The target is inorganic pyrophosphatase, an enzyme that splits pyrophosphate into phosphate. The site takes in helical residues and neighboring loops, offering a mix of acidic, aromatic and aliphatic side chains. The binder is an antibody Fv. Structures and changes in binding alike are predictions, and none has been measured.

Target sequence: MENLFWSRLDQLIASSEIIIDRPKGSRHPRYPDFTYPLDYGYLTGTTTVDGHGVDVWQGSVEHRRLTAIACTVDIEKKDAEIKLIIGCTEEDIGIIEDFHNGPFQSAIIIRRE

Starting antibody: VH: EVQLLESGGGLVQPGGSLRLSCAASGFSISASRLSWVRQAPGKGLEWVSAIWVAIDSTYYADSVKGRFTISRDNSKNTLYLQMNSLRAEDTAVYYCAKGLWRFAYWGQGTLVTVSS VL: DIQMTQSPSSLSASVGDRVTITCRASQSISLFLNWYQQKPGKAPKLLIYAADILQSGVPSRFSGSGSGTDFTLTISSLQPEDFATYYCQQTFSMSRYTFGQGTKVEIK

A model of the two together, with the target as the first chain:
Amino acid sequence: MENLFWSRLDQLIASSEIIIDRPKGSRHPRYPDFTYPLDYGYLTGTTTVDGHGVDVWQGSVEHRRLTAIACTVDIEKKDAEIKLIIGCTEEDIGIIEDFHNGPFQSAIIIRRE
Amino acid sequence: EVQLLESGGGLVQPGGSLRLSCAASGFSISASRLSWVRQAPGKGLEWVSAIWVAIDSTYYADSVKGRFTISRDNSKNTLYLQMNSLRAEDTAVYYCAKGLWRFAYWGQGTLVTVSS
Amino acid sequence: DIQMTQSPSSLSASVGDRVTITCRASQSISLFLNWYQQKPGKAPKLLIYAADILQSGVPSRFSGSGSGTDFTLTISSLQPEDFATYYCQQTFSMSRYTFGQGTKVEIK
């Protein structure tokens, strides 16, 4: 039923705080006229390969349940990361997938079940 | 599979109005960025307008701003282009296209003729 | 707007020829450059995105290169079905996507 991977992510989220530093509609710092399509931020007290916290997409659903992850590969940064997908509908997940499949980055979505 | 089907083209007098539709299937327009792209007879492609439904943002080329309005009906999974104050130079085939970083899916187009 | 200028406007070539089309942006667009093929009476078809990535189902004789302001589409061995008009497009400025004016490839 529930894979330990997902329950470990739940534990990480529970021991952290989500900080939204790129609210929905805010402008992207590098791409002109591009805006974030959903709330984007990170988990406090966590670290990724580049030294920043684990990234989080926060969707439109009132509950803040972890429903998926985006597994990204960035050929400019030469890194691979996971992004947590919290409180997202299937439509929200589609938006996230499109966002992460640009010129420098590719992603697959792994849904929780 | 993703499909886009334009309709509503026709013959209209200068100064007239016309509403184009793009019926989408195989994906939700709510999760998508959709564009109108036009092509005048014998000419190149011109991007006209886009909507990013997720954030309710609309965008327009200068040539149509103030005259054209892009909109959608999520329940019908349909994109619209309301064209007002039409001019002879608006004569073109109008395509509906799907994509954020690239337009991988296009409709077949609908012809709008504005006779002077 | 970011202006996209293609060169040449048209060219004549024979089956088997190597064809090169260039696209120049009025400012840097990084890798945000796509190539489309369009045949008369048909919708455009995506060939290449992100400057050099081949769209699924597109033959390997098509290739792209470049970054910044100067980009190239190459057809290594022109086939009869490749006689068409080719367009570049920038998606760097997402409020104002723009296309090049097109390059018509004709039978010599």

Numbering is sequential along each chain. Antibody residues carry VH or VL, and unlabeled residues belong to the target. At the outset, VH CDR1 and CDR2 face E91, I95, K24 and P37, while VH CDR3 lies along D98 to P103 and reaches F34. The VL loops cover Y31, D33, F34, P103 and F104. Each candidate is built on, and compared with, the reference: the best design so far, initially the starting antibody.

The first candidate combines VH S32N, VH W52Y and VL Y97W, and comes out behind in the prediction. The antibody docks differently. VH W52 lay against P37, whereas the tyrosine hydrogen-bonds to the backbone of I18 to I20. The other two positions have no lasting target contact before or after, so the cause of the move is unclear.

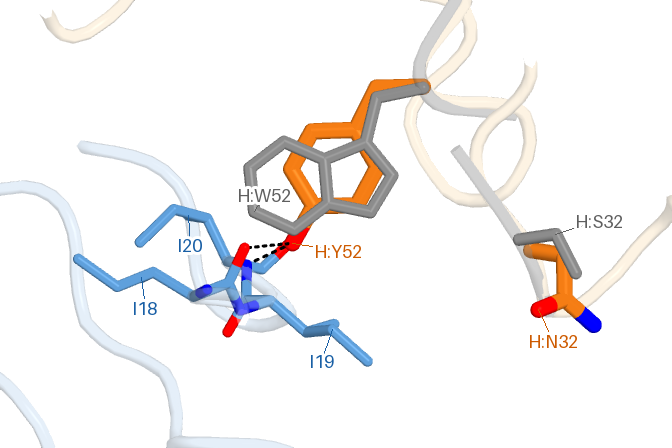
VH W52Y and VH S32N near target I18, I19 and I20, with the old binder laid onto the new pose; old side chains are gray, new ones orange and target residues blue. Throughout, dashed lines are the polar contacts of just the one model drawn; the text goes by what most predictions agree on, which may be fewer bonds.

With VH W52Y, VH R102W and VL S30L, computed binding holds about level. This time VH Y52 stays on P37. VH 102, in CDR3, trades a hydrogen bond to the N101 backbone for contact with G102 and P103, and VL L30 rests against F104, which the serine only brushed. Gains and losses may cancel.

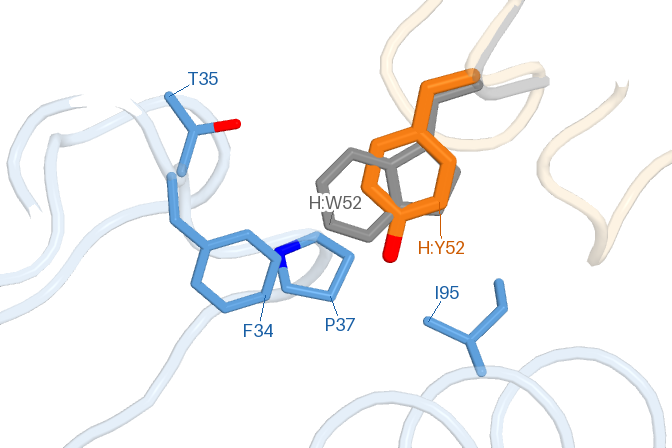
VH W52Y beside target F34, T35, P37 and I95.

Next come VL S30L, VL L31I and VL M94Q, and computed binding goes up. In CDR1, VL L30 reaches both Y31 and F104, and VL I31 adds P103 to the leucine's contact with F104. VL Q94 keeps the methionine's place against F34. Fuller nonpolar cover of these rings is a plausible explanation, though the three substitutions share the credit. This becomes the reference.

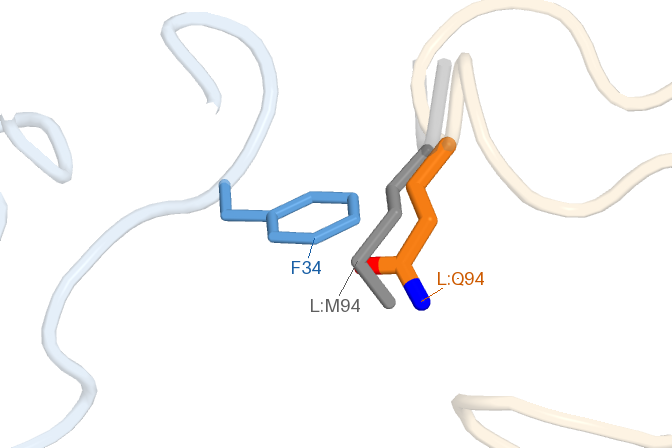
VL M94Q beside target F34.

VH I55F, VL F32W and VL S93N together fall far behind in the prediction. The old residues touched K24 and P37, the rings of F34, P103 and F104, and D33, respectively. The candidate cannot be placed reliably, so its contacts are unknown. Crowding by the larger rings is one possibility.

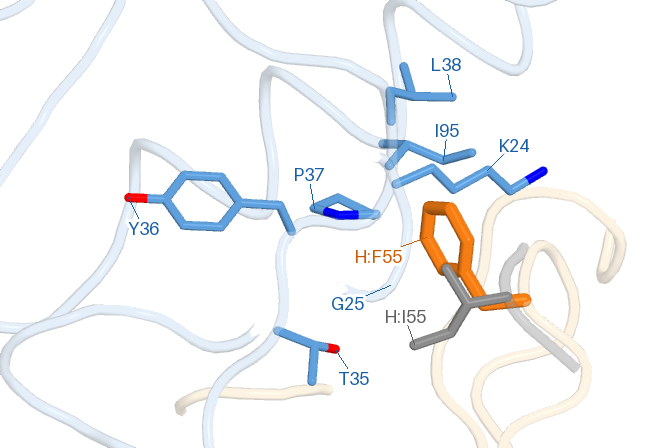
VH I55F laid onto the earlier pose, near target K24, T35 and P37.

A candidate carrying VH W52Y, VH R102W and VL S93K comes out ahead in the prediction. VH Y52 keeps P37 but loses T35. VH W102 again exchanges arginine's hydrogen bond for contact with G102 and P103, a glycine-proline surface well suited to a flat ring, while VH W101 picks up a bond to the N101 backbone. VL K93 only grazes D33, where serine made a hydrogen bond, so a salt bridge is not an evident explanation. The VH pair was earlier part of a neutral candidate, which suggests that context matters. All three carry forward.

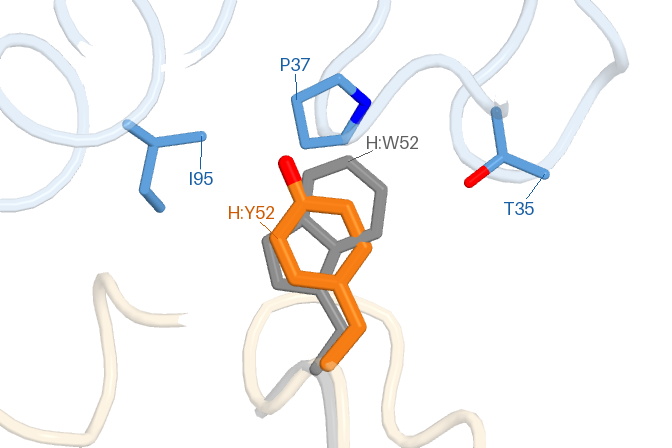
VH W52Y beside target T35, P37 and I95.

Computed binding goes up with VH F103L and VL Y97W. Neither CDR3 position holds a contact with the target, before or after. Around them, VH L100 gains F34 and VL Q94 gains D33, while VL L30 loses Y31, VL F32 loses F34, and VH W101 gives up its bond to N101. The pair may act indirectly by adjusting how the loops sit. Both join the reference.

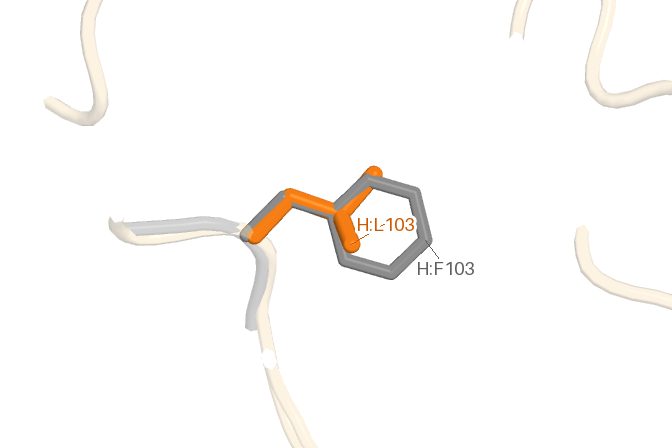
VH F103L, with no target residue close enough to be drawn.

VH A54S, VL L30F and VL F32Y send computed binding sharply down. Yet VH 54 still bonds to K24 through its backbone and touches I95, VL 30 still meets F104, and VL 32 still meets Y31, P103 and F104. The contacts do not explain the loss, although new hydroxyl groups can be costly beside nonpolar surfaces.

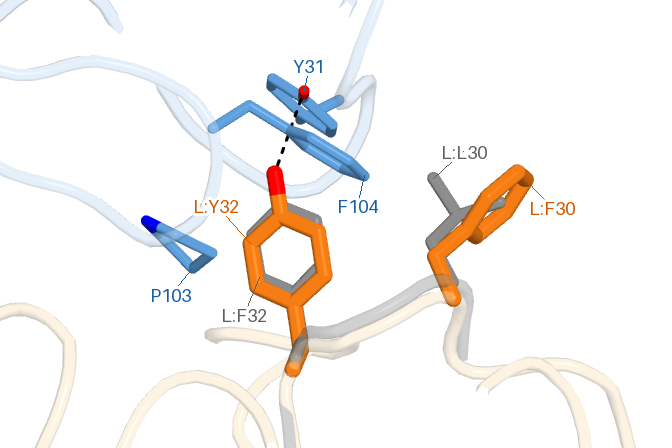
VL F32Y and VL L30F beside target Y31, P103 and F104.

The combination of VH I55Y, VL L30S and VL I31Y lands far behind in the prediction. The substitutions replace aliphatic side chains that covered K24, P37, P103 and F104, and no trustworthy pose emerges. That has now happened with both phenylalanine and tyrosine at VH 55, hinting at limited room, though other substitutions accompanied each.

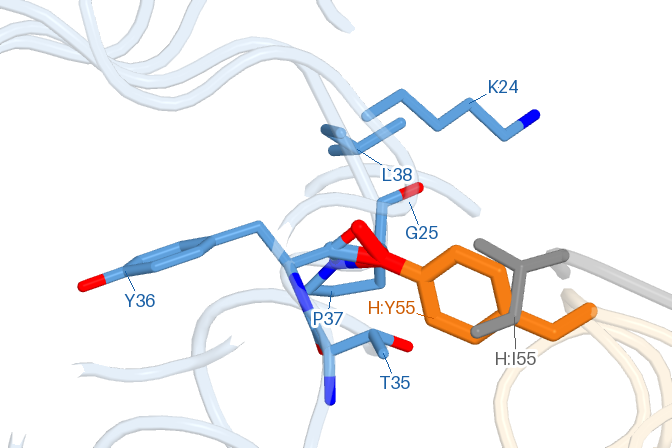
VH I55Y near target K24, T35 and P37.

For VH A54Y with VL K93N, computed binding goes down. The tyrosine reaches L38 and hydrogen-bonds to D92, but alanine's backbone bond to K24 is gone. VL N93 skims P32 and D33, while its neighbor VL Q94 swaps contact with D33 for a backbone bond to P32. The new contacts apparently fail to repay what is lost.

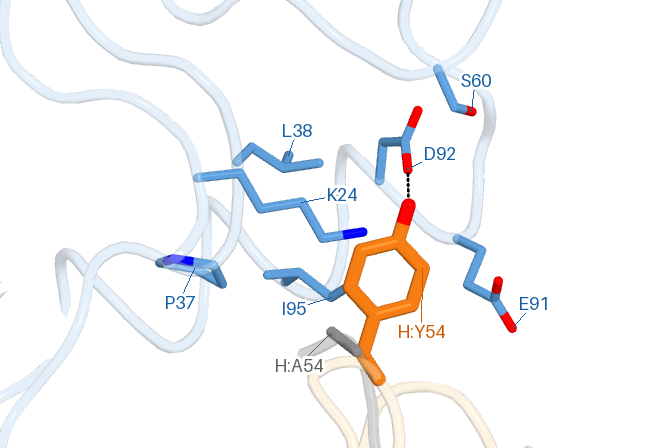
VH A54Y among target K24, L38, D92 and I95.

Pairing VH W102Y with VL I31L leaves the candidate behind in the prediction. The tyrosine loses tryptophan's hold on G102 and P103 and only brushes N101. The leucine slips off F104 and scarcely reaches P103. Both substitutions keep the general chemistry, so size and shape seem to matter around this proline.

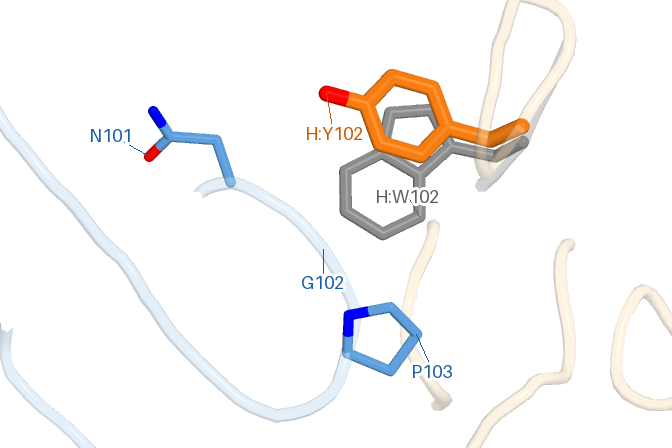
VH W102Y beside target N101, G102 and P103.

When VH W102Y comes with VL L30V and VL S95N, computed binding drops. The tyrosine again leaves G102 and P103, while valine preserves the contact with F104. In CDR3, VL S95 had been hydrogen-bonding to D33, and asparagine makes only a glancing contact there. Either loss could contribute.

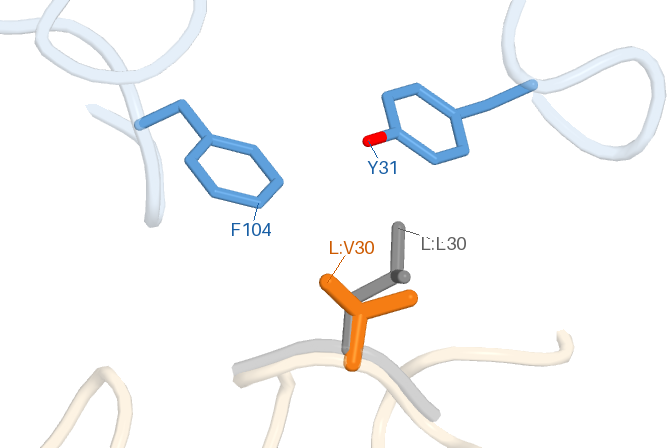
VL L30V beside target Y31 and F104.

VH S28D, VH S30T and VL S95Q come out behind in the prediction. Aspartate puts a negative charge close to E91, which serine had only grazed, and threonine loses the hydrogen bond that VH S30 made to the same glutamate. VL Q95 lets go of D33. Both target carboxylates thus lose a hydroxyl partner, and one probably faces repulsion too.

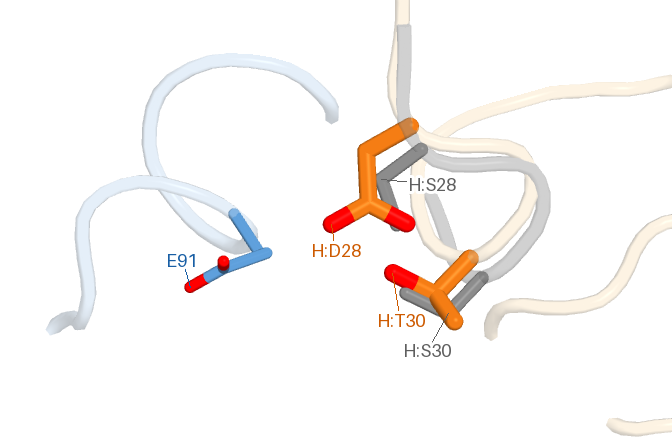
VH S30T and VH S28D beside target E91.

Computed binding goes down with VL F32L and VL K93T. Leucine keeps Y31 and P103 but no longer reaches F104, suggesting that it takes a ring to span all three. VL T93 settles against P32, giving up lysine's faint contact with D33.

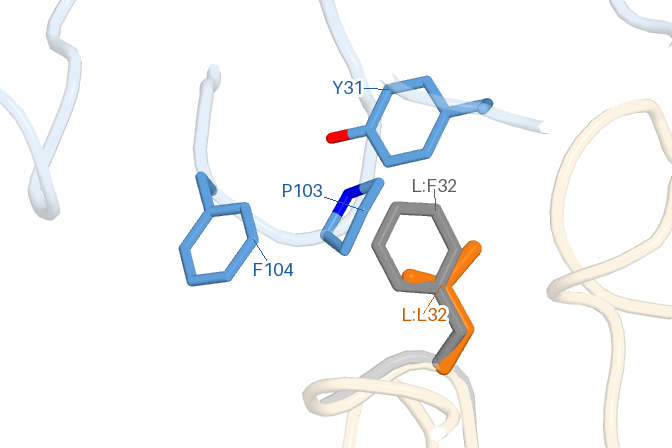
VL F32L beside target Y31, P103 and F104.

The set VH S28N, VH S30T and VH I55T leaves computed binding essentially unchanged. VH T30 again loses the hydrogen bond to E91, but VH N28 now supplies one, which may compensate. VH T55, branched like isoleucine but smaller, keeps P37 and loses K24. The reference stays as it is.

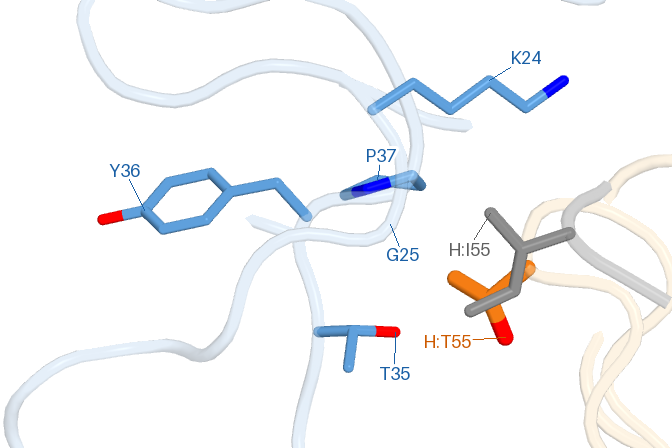
VH I55T near target K24, T35 and P37.

With VH W102N, VL I31L and VL Q94L, the candidate ends up far behind in the prediction. Asparagine has no lasting contact where tryptophan covered G102 and P103, and VL L31 keeps F104 but loses P103. VL L94 still touches F34 and bonds to D33 through its backbone. Uncovering P103 from two sides is a likely contributor.

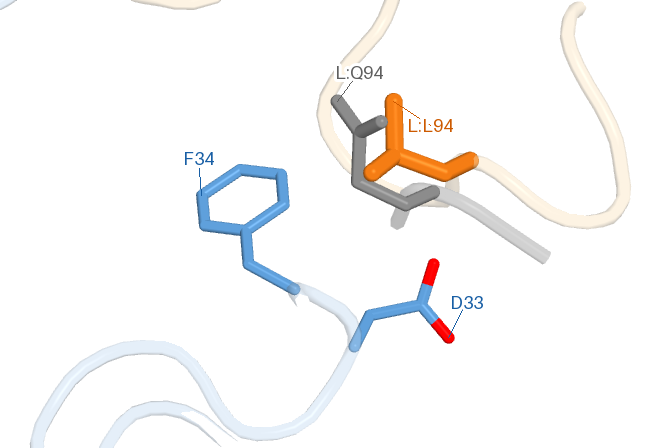
VL Q94L beside target D33 and F34.

VH A54G, VH I55D and VH W102S bring computed binding down. Glycine loses the K24 backbone bond and the contact with I95. Aspartate leaves P37 and, despite its opposite charge, only skims K24. Serine leaves G102 and P103 altogether. New contacts from VH Y52 to T35 and VH V53 to I95 appear not to make up the difference.

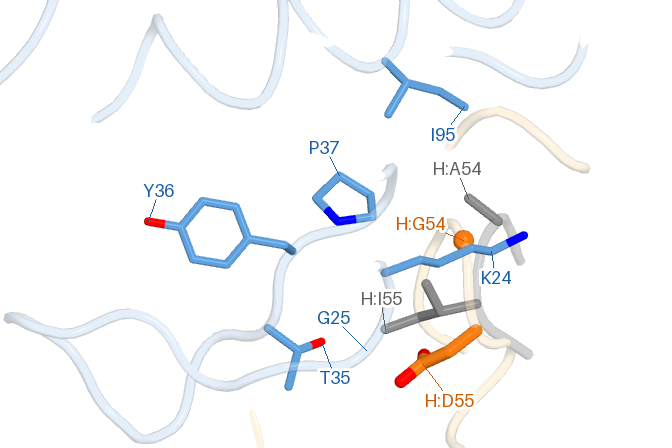
VH I55D and VH A54G near target K24, P37 and I95.

Computed binding falls steeply for VH S32N, VH R33M and VL I31L. Neither VH CDR1 position had a lasting target contact, and afterward only the asparagine brushes D98. VL L31 again loses P103, and VH L100 loses F34. These changes seem small for such a drop, so VH R33 may play a supporting role that the contacts do not show.

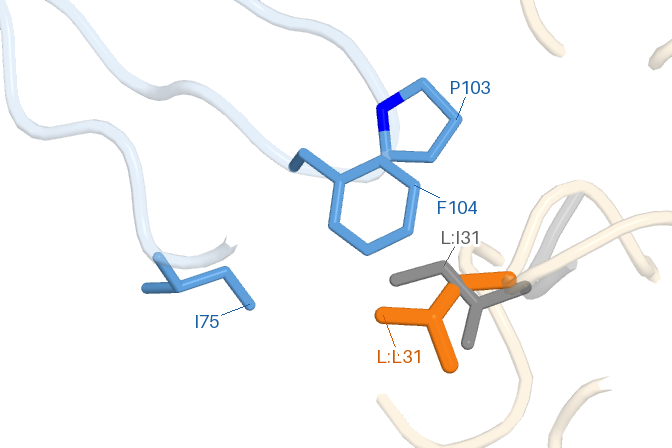
VL I31L near target I75, P103 and F104.

Given VH S30Q and VH L100I, the candidate comes out behind in the prediction. Glutamine preserves serine's hydrogen bond to E91. Isoleucine keeps D98 but loses F34, and neighboring VH W101 loses its bond to the D98 backbone. Branching closer to the main chain may disturb the fit of VH CDR3.

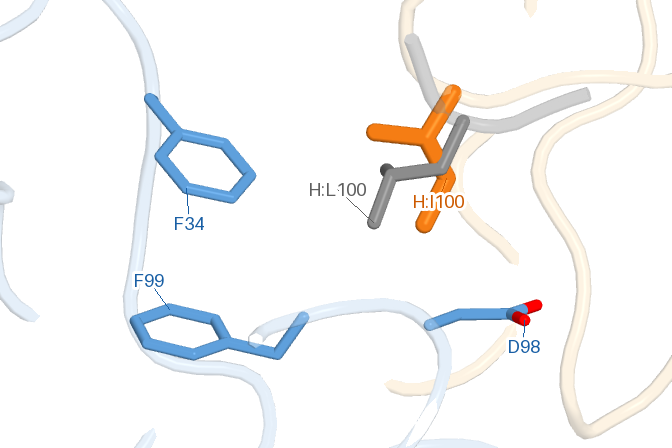
VH L100I beside target F34, D98 and F99.

The best design overall is the reference established by VH F103L and VL Y97W, which also carries VH W52Y, VH R102W, VL S30L, VL L31I, VL S93K and VL M94Q. It comes out far ahead of the starting antibody in the prediction, with a confidently modelled interface.

Final antibody: VH: EVQLLESGGGLVQPGGSLRLSCAASGFSISASRLSWVRQAPGKGLEWVSAIYVAIDSTYYADSVKGRFTISRDNSKNTLYLQMNSLRAEDTAVYYCAKGLWWLAYWGQGTLVTVSS VL: DIQMTQSPSSLSASVGDRVTITCRASQSILIFLNWYQQKPGKAPKLLIYAADILQSGVPSRFSGSGSGTDFTLTISSLQPEDFATYYCQQTFKQSRWTFGQGTKVEIK

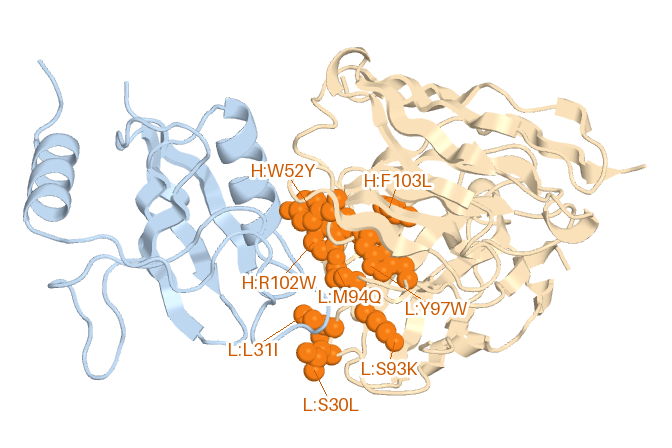
The final complex, with the target pale blue, the binder pale orange and side chains that differ from the start as orange spheres.

Substitutions were always made in groups, so the lessons for single positions are inferences. Above all, the predictions favor close nonpolar cover of G102, P103 and F104: tryptophans at VH 101 and 102, an aliphatic side chain at VL 30, isoleucine at VL 31 and phenylalanine at VL 32. Nearby, leucine at VH 100 bridges F34 and D98. On the K24 and P37 side, they favor tyrosine at VH 52, alanine at VH 54 with its backbone bond intact, and a modest, branched side chain at VH 55. The acidic residues suit neutral hydrogen-bond donors, with serine at VH 30 or perhaps asparagine at VH 28 for E91, and serine at VL 95 for D33. Away from direct contact, VH L103 and VL W97 are favored as a pair.

The predictions argue against aromatic rings at VH 55, a negative charge beside E91, longer amides at VL 95, and replacing VH W102 with something smaller. Even conservative swaps around P103 and F104 call for caution, since this surface appears to select for shape as well as hydrophobicity.